The starting design is a nanobody (VHH) directed at a phage tail assembly protein from Clostridium.

Target sequence: MDEKTVNTTNTEATREVTNDLLIKFNKPYVFEGQSYTEIDLSSIENISTKDLVAVDKLFYQTGNIAPSSEMSLAYACIVASKAAGKPLEFFNQLPAKEGIKVKTAVVSFLYN

Starting design: EVQLVESGGGLVQAGGSLRLSCVASGIDVDFTTMAWYRQPPGNERDWVATIGDKGTKYADSVKGRFTVSRDNAKNTLYLQMNSLEPEDTATYYCWDRLLEIWGQGTLVTVSS

Co-folded model of the target and the binder:
């Protein structure tokens, strides 16, 4: 296996790694009869302040209370649902480690 | 509490028109992908139309006759139904992808 080929692949993987908004699952995730190996959150870059206000409203409508709601897992799942065009339950039913990857990506995006 | 409430159903002659409304509470109609479904008497619930960030889609049976739209100021989803046919007789439901919530439905009866 050529190290140059691996380096080119690593360069493309580095580009994918700098796109921290593509969440790759450790194991296939089945939701509503379909299997997923990843979920792309890159559309979060197009989310507006108006959308975040809507996230706030829904966060509190579902009984959540937090001083820094944008740091919470529940908030991150709503943002991810908007970005990926998936139901909120897609994110709520993720294995815990995959859900934490989603939270990390969303929180990192909002603060960086 | 998040709710969807349909209205505007009724009895109409074939060839006529109706506009259905779906008023949302607790979620903004432009935040999520929303859809209209219908359930003809004694039959399964069938997809009619979808509206989201990527535009609108229609079932083949309603293309050119039905138009889905939304009014963000009124937080309302609409279904404009023109050139109605007796086979359009059904209970019409609105649906939200984010929370997967259904309204209670509004009955449309198209007489020949």
């Amino acid at each position: 296996m050529d190290e140059k080929t691996v380096n080119t692949t690593n360069t493309e993987a580095t580009r994918e790694v700098t796109n921290d908004l593509l969440i790759k699952f450790n194991k296939p995730y089945v939701f509503e009869g379909q299997s997923y190996t990843e979920i792309d959150l890159s559309s979060i870059e197009n989310i507006s302040t108006k959308d975040l206000v809507a996230v706030d409203k829904l966060f509190y409508q579902t009984g959540n209370i937090a001083p820094s709601s944008e740091m919470s897992l529940a908030y991150a799942c709503i943002v991810a649902s908007k970005a990926a065009g998936k139901p909120l339950e897609f994110f709520n039913q993720l294995p815990a480690k995959e859900g934490i990857k989603v939270k990390t990506a969303v929180v990192s995006f909002l603060y960086n | 509490e998040v709710q969807l409430v349909e209205s505007g159903g009724g009895l109409v002659q074939a060839g006529g028109s109706l506009r259905l409304s779906c008023v949302a509470s607790g979620i903004d109609v432009d935040f999520t992908t929303m859809a209209w479904y219908r359930q003809p008497p004694g039959n399964e619930r069938d997809w009619v139309a979808t509206i989201g960030d990527k535009g609108t889609k229609y079932a083949d049976s309603v293309k050119g006759r039905f138009t889905v739209s939304r009014d963000n100021a009124k937080n309302t989803l609409y279904l404009q139904m023109n050139s109605l046919e007796p086979e359009d007789t059904a209970t019409y439901y609105c649906w939200d992808r984010l929370l997967e919530i259904w309204g209670q439905g509004t009955l449309v009866t198209v007489s020949s």

All structures and binding changes described here are computational predictions rather than experimental observations. Residues are numbered sequentially along each chain, not by an antibody scheme.

The binder sits against a mostly helical surface. Its F31, in CDR1, lies among target D51, A54, V55, I78 and K82, with a backbone hydrogen bond to K82. Binder D28 and D30 in CDR1 and D53 in CDR2 form salt bridges with target K57, K50 and K82, respectively. CDR3, from R97 to E100, runs along target G85, P87 and L88, with binder L98 also touching target L58 and binder E100 near target E32. In the framework, E1 makes a backbone hydrogen bond to target Q61.

Trial 1 makes the replacement L99->K in CDR3, where the leucine rests against target L88. By the model's reckoning, the variant is a far weaker binder than the start. No reliable pose emerges, perhaps because a charged side chain is a poor partner for the target's leucine.

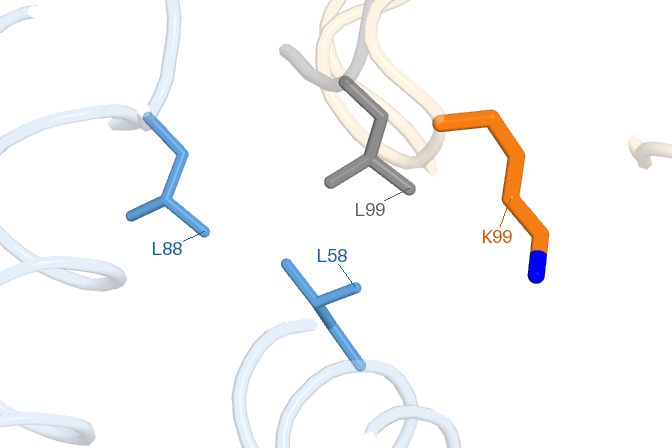
L99->K beside target L58 and L88, with the old side chain in gray, the new one in orange and target residues in blue. In every panel, a dashed line is a polar contact in that particular model; the text goes by what most predictions agree on, which may be fewer bonds.

Trial 2 combines F31->D/E100->I. The binder's phenylalanine contacts the patch around target V55 and I78, and its glutamate touches target P87, close to E32. The change seems to hurt predicted binding badly, and the binder cannot be placed with confidence. An aspartate in a largely nonpolar patch beside target D51 is a plausible cause, though the two replacements are not separated.

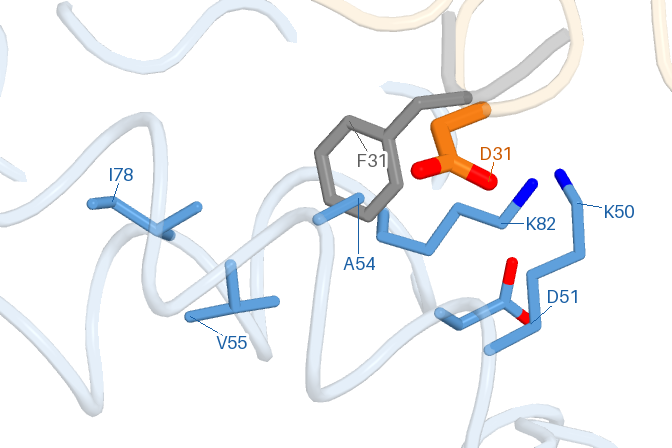
F31->D, laid onto the earlier pose, with target K50, D51, A54, V55, I78 and K82.

Trial 3, D53->F, changes the CDR2 aspartate that pairs with target K82. Predicted affinity is compromised relative to the start. The phenylalanine finds no lasting contact with the target, so the binder apparently gives up a salt bridge and gets nothing in return.

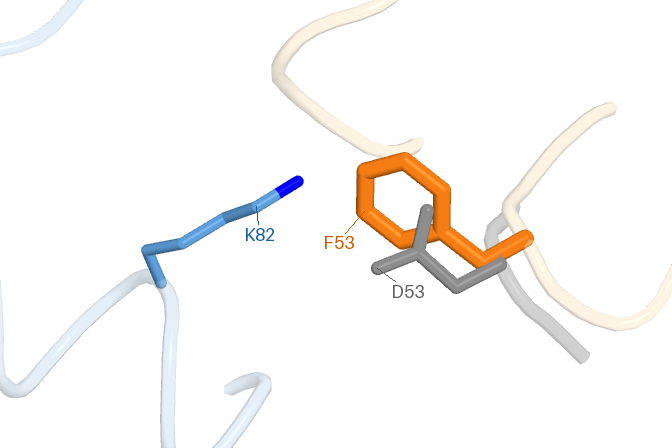
D53->F beside target K82.

Trial 4, L99->Y, puts an aromatic ring in place of the leucine that leans on target L88. It is likely a large setback for modelled binding, and the pose becomes uncertain. Taken with the lysine result, this suggests that the position suits a compact, wholly nonpolar side chain.

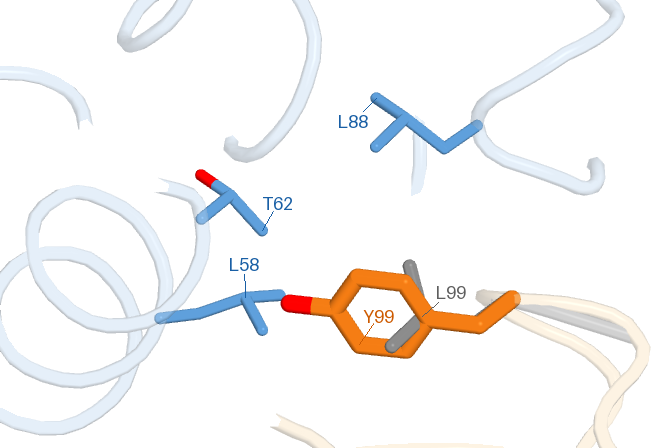
L99->Y, overlaid on the earlier pose, with target L58, T62 and L88.

Trial 5, D30->I, replaces the CDR1 aspartate that bridges to target K50. This variant is predicted to bind far less tightly than the start, and it has no dependable placement. Isoleucine cannot pair with the lysine's charge, which may account for the loss.

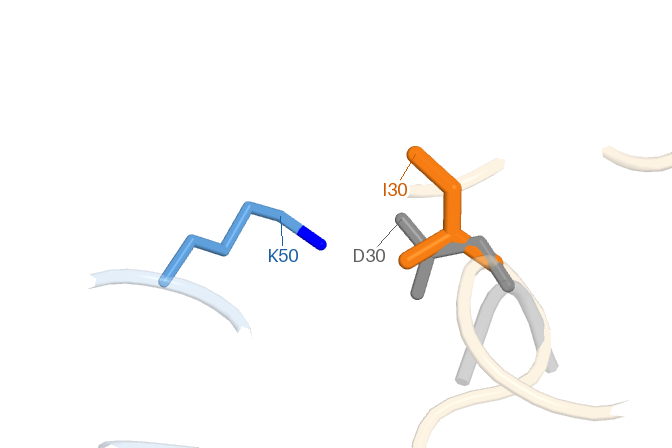
D30->I, set on the earlier pose, next to target K50.

Trial 6 is D53->Q/R97->Y. Binder D53 pairs with target K82, while R97 hydrogen-bonds to the backbone of target G85 and lies against P87. Swap these in and the binder ends up much weaker in the prediction, with its position unresolved. Losing the charge opposite K82 and putting a rigid ring against the target loop could both contribute.

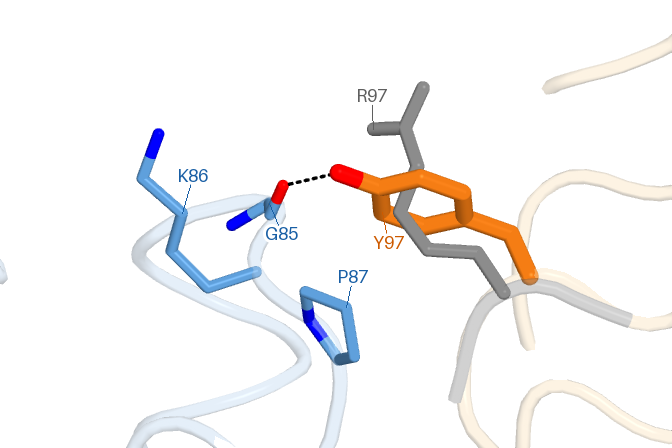
R97->Y with target G85, K86 and P87.

Trial 7, F31->E/R97->Y, alters both the CDR1 ring lying on the target's helices and the CDR3 arginine at target G85 and P87. The model rates this variant a far weaker binder than the start and offers no trustworthy pose. An acid at binder position 31 is again suspect, but again it does not come alone.

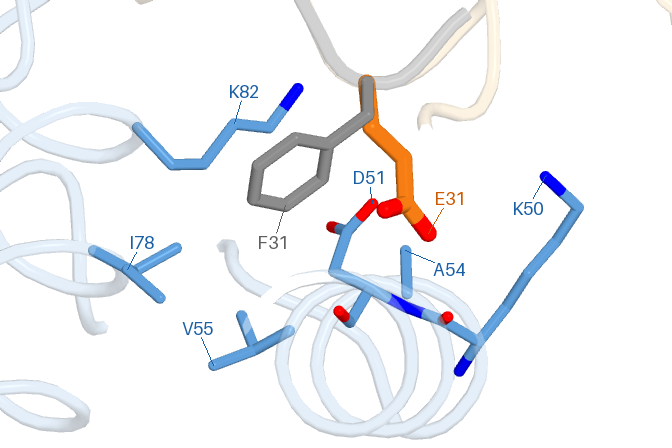
F31->E, laid onto the earlier pose, among target K50, D51, A54, V55, I78 and K82.

Trial 8 is R97->Q/E100->R. Both old residues touch target P87; the arginine also bonds to the backbone of target G85, and the glutamate sits near the like charge of target E32. The change seems to help predicted binding, and both replacements are carried forward in the best design so far. Q97 keeps the hydrogen bond, while R100 stays against P87 and forms salt bridges with target E32 and E89. Binder L98 also shifts from target L58 to S81. Turning repulsion into attraction is the likeliest explanation, although the glutamine's share is unknown.

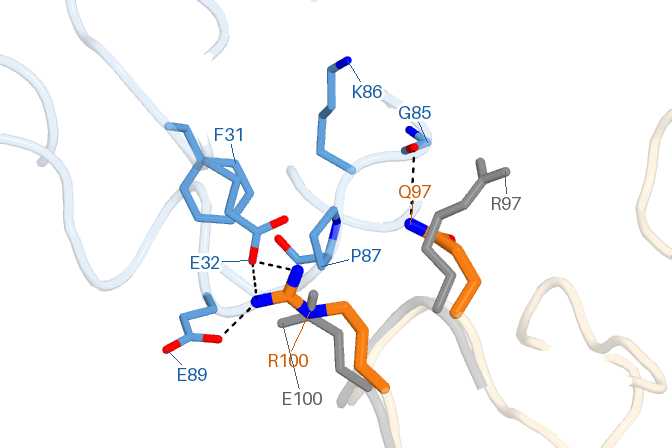
R97->Q/E100->R with target F31, E32, G85, K86, P87 and E89.

Trial 9 applies L98->I/R100->L to this new design. Binder L98 touches target S81 and shares a backbone hydrogen bond with L88, and R100 pairs with target E32 and E89. Computed affinity is severely compromised, and no clear pose is found. Leucine cannot make the arginine's salt bridges, but this trial alone cannot divide the loss between the replacements.

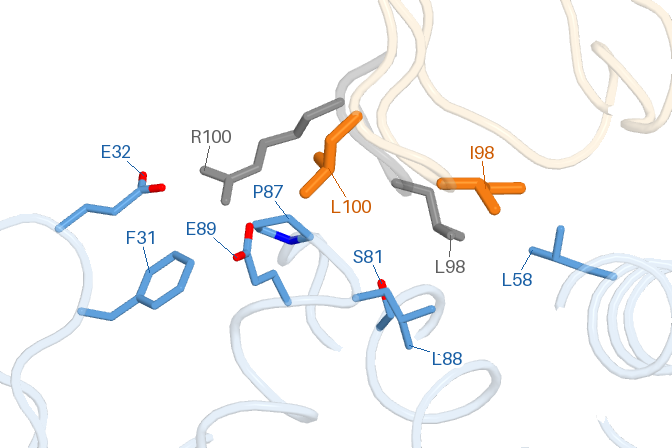
L98->I/R100->L, overlaid on the earlier pose, with target E32, L58, S81, P87, L88 and E89.

Trial 10, D30->S, places a small polar residue where the aspartate meets target K50. It is likely a major setback for modelled binding, and the binder's placement is uncertain. Since serine and isoleucine both fare badly, the position probably needs the negative charge itself.

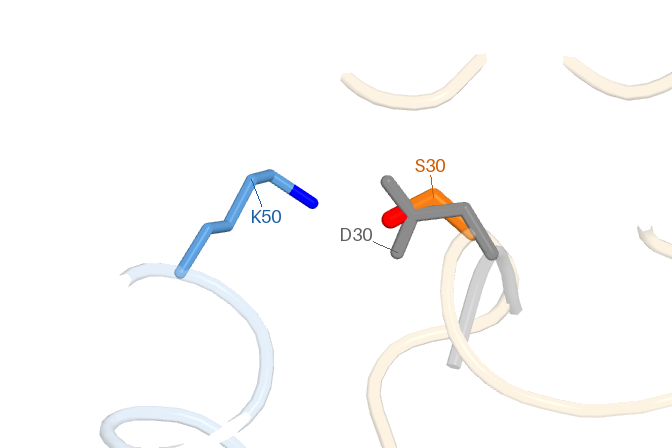
D30->S, set on the earlier pose, beside target K50.

Trial 11, Q97->E/L98->R, changes the neighbors that hydrogen-bond to the backbone of target G85 and L88. The variant is expected to bind far less tightly than the best design so far. There is no reliable structure to inspect, but either new charge could be poorly accommodated where CDR3 runs close to the target's main chain.

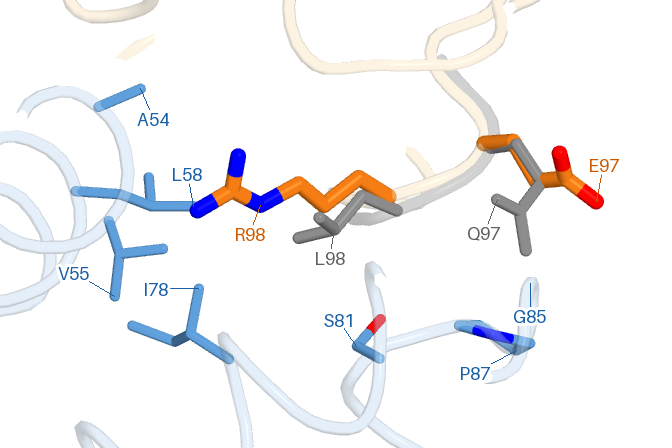
Q97->E/L98->R, laid onto the earlier pose, with target A54, V55, L58, I78, S81, G85 and P87.

Trial 12, L98->G, removes the side chain that touches target S81. With glycine swapped in, the binder ends up far weaker in the model and lacks a settled pose. Glycine could in principle keep the backbone bond to target L88, so lost nonpolar bulk or a more flexible loop may be responsible.

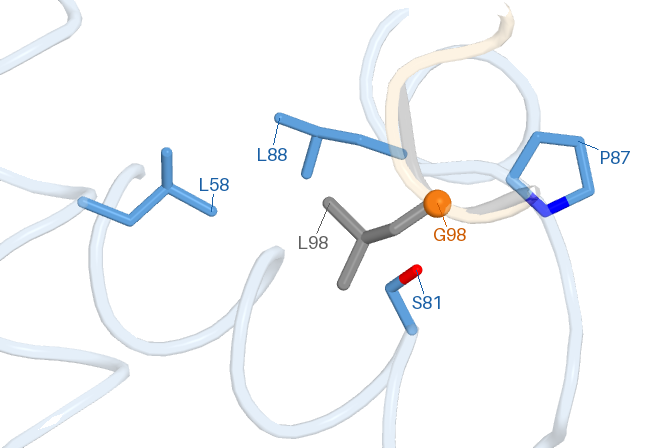
L98->G, overlaid on the earlier pose, with target L58, S81, P87 and L88.

Trial 13, R100->G, takes away the arginine that lies on target P87 and pairs with E32 and E89. By the model's reckoning, this is a weaker binder than the best design so far. The glycine makes no persistent contact, though binder L98 regains target L58. With Q97 unchanged, the result supports a contribution from the arginine itself, probably through its salt bridges.

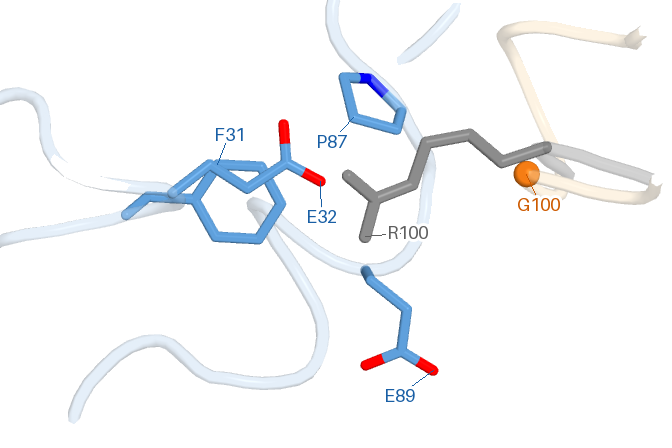
R100->G with target F31, E32, P87 and E89.

Trial 14, L98->N, exchanges the leucine beside target S81 and L88 for an amide of similar size. Predicted affinity is heavily compromised, and the model cannot settle on a pose. Together with the glycine result, this points to a need for nonpolar character at the position.

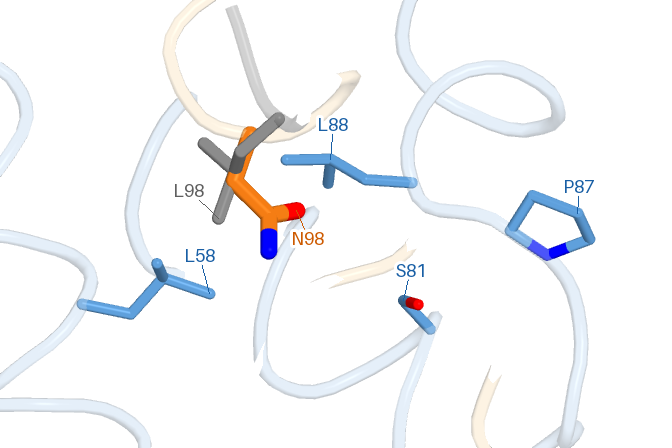
L98->N with target L58, S81, P87 and L88.

Trial 15, F31->V, shrinks the binder residue that contacts target D51, A54, V55, I78 and K82. The prediction makes it a likely setback, and a large one. Valine instead touches target A54, K57 and L58. Binder I27 and L98 pick up target L58, while L98 leaves S81 and binder D30 loses its bridge to K50. The ring appears to hold CDR1 in register in a way that a small nonpolar group cannot.

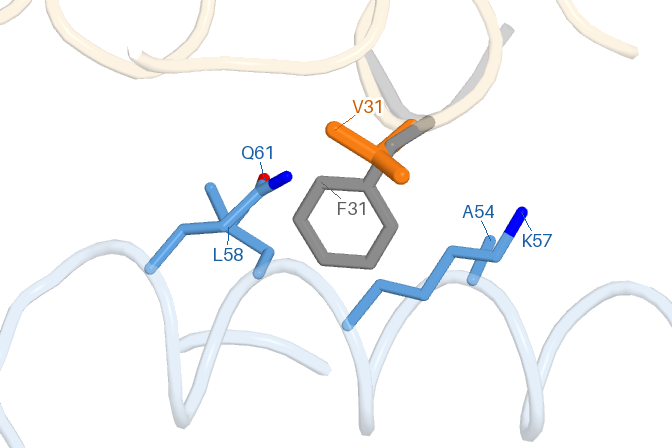
F31->V, with the old binder laid onto the new pose, beside target A54, K57, L58 and Q61.

Trial 16, L98->F, enlarges the residue that touches target S81 and bonds to the L88 backbone. The change seems to hurt computed binding. F98 keeps that bond and reaches target L58, I78, S81 and L88. Binder I27 and F31 gain target L58, and Q97 settles against target G85. However, binder F31 loses target D51 and I78, and E1 loses its bond to target Q61. The new ring may crowd F31 out of its seat, costing more than the added contacts provide.

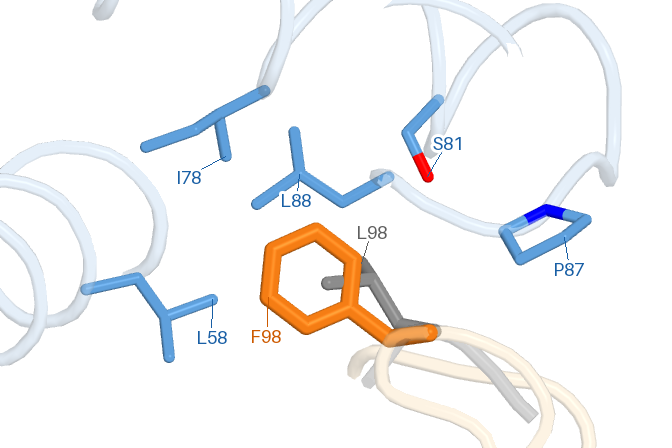
L98->F among target L58, I78, S81, P87 and L88.

Trial 17 makes L98->I alone, at the same leucine next to target S81 and L88. This variant is predicted to bind more tightly and becomes the best design so far. I98 keeps the backbone bond to L88 but gives up S81, and binder I27 now rests on target L58. The contacts do not clearly explain the gain; a beta-branched side chain may steady the extended backbone. The result also implicates R100->L in the loss in trial 9.

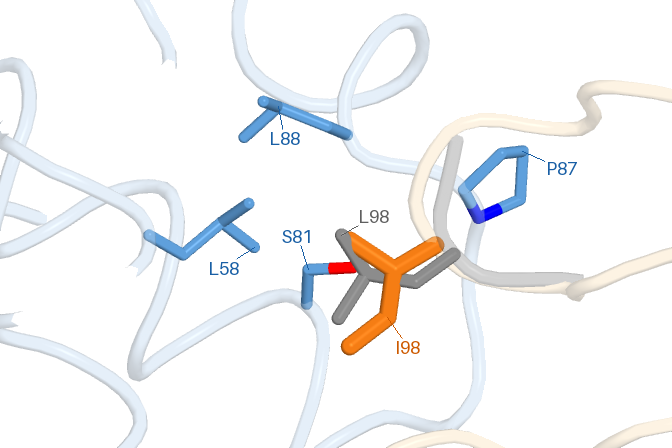
L98->I with target L58, S81, P87 and L88.

Trial 18 adds D28->Q/R100->Y to that design. Binder D28 pairs with target K57, and R100 with target E32 and E89. Swap in both and the binder ends up much weaker by prediction. Q28 touches target A54, and Y100 lies against target E32 and P87. Simple contact apparently does not make up for the lost salt bridges, though the cost at each site is not isolated.

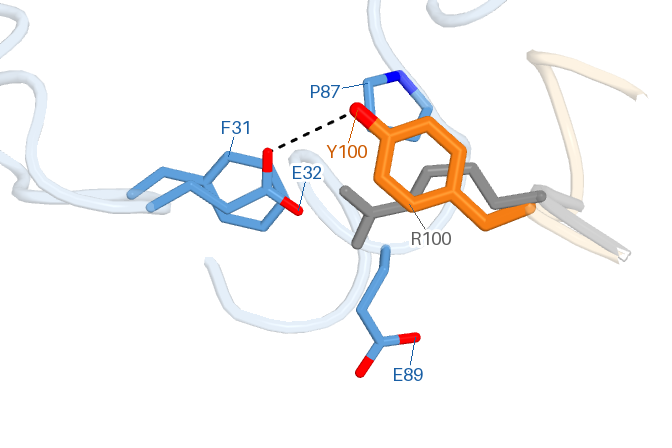
R100->Y with target F31, E32, P87 and E89.

Trial 19, Q97->Y, replaces the glutamine that now both touches target G85 and hydrogen-bonds to its backbone. The model judges the variant a weaker binder than the best design so far. Tyrosine retains the hydrogen bond and spreads over target G85, K86 and P87, so the contacts do not explain the decline.

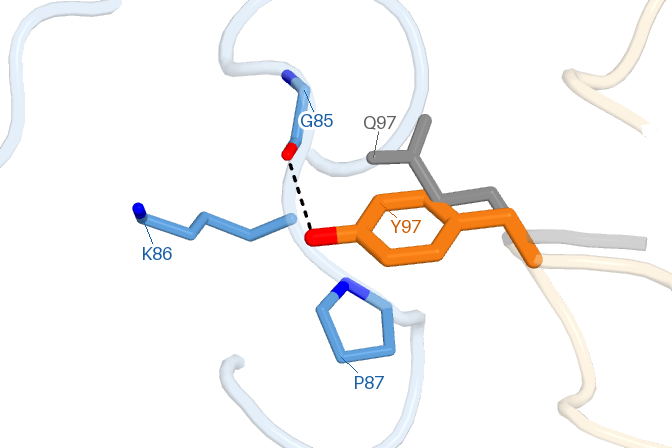
Q97->Y beside target G85, K86 and P87.

The best design overall is that of trial 17, which carries R97->Q/L98->I/E100->R. It is predicted to bind far better than the start, and its interface is modelled with confidence.

Final design: EVQLVESGGGLVQAGGSLRLSCVASGIDVDFTTMAWYRQPPGNERDWVATIGDKGTKYADSVKGRFTVSRDNAKNTLYLQMNSLEPEDTATYYCWDQILRIWGQGTLVTVSS

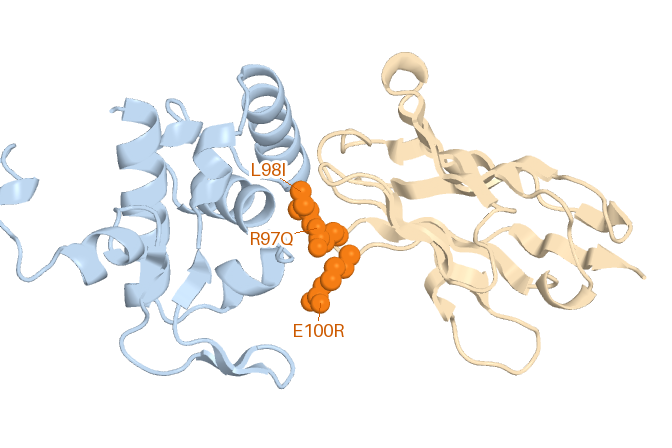
The whole final complex, with the target in pale blue, the binder in pale orange and the side chains that differ from the start as orange spheres.

For this target, the predictions favor a phenylalanine at binder position 31, seated against target A54, V55 and I78, with acidic residues facing the surrounding lysines. The case is strongest for binder D30 opposite target K50, plain for D53 opposite K82, and less certain for D28 opposite K57, which changes only as part of a pair. In CDR3 they favor glutamine at 97 and isoleucine at 98, both hydrogen-bonded to the target backbone, followed by leucine at 99 and an arginine at 100 that reaches target E32 and E89.

They argue against shrinking binder position 31 or neutralizing the salt bridges, and probably against an acid at 31 or 100. They also disfavor tyrosine at 97, a tiny, polar or aromatic residue at 98, and lysine or tyrosine at 99. Extra contact from a larger ring does not by itself improve modelled binding here, which appears to depend more on matched charges and on medium-sized aliphatic side chains at 98 and 99.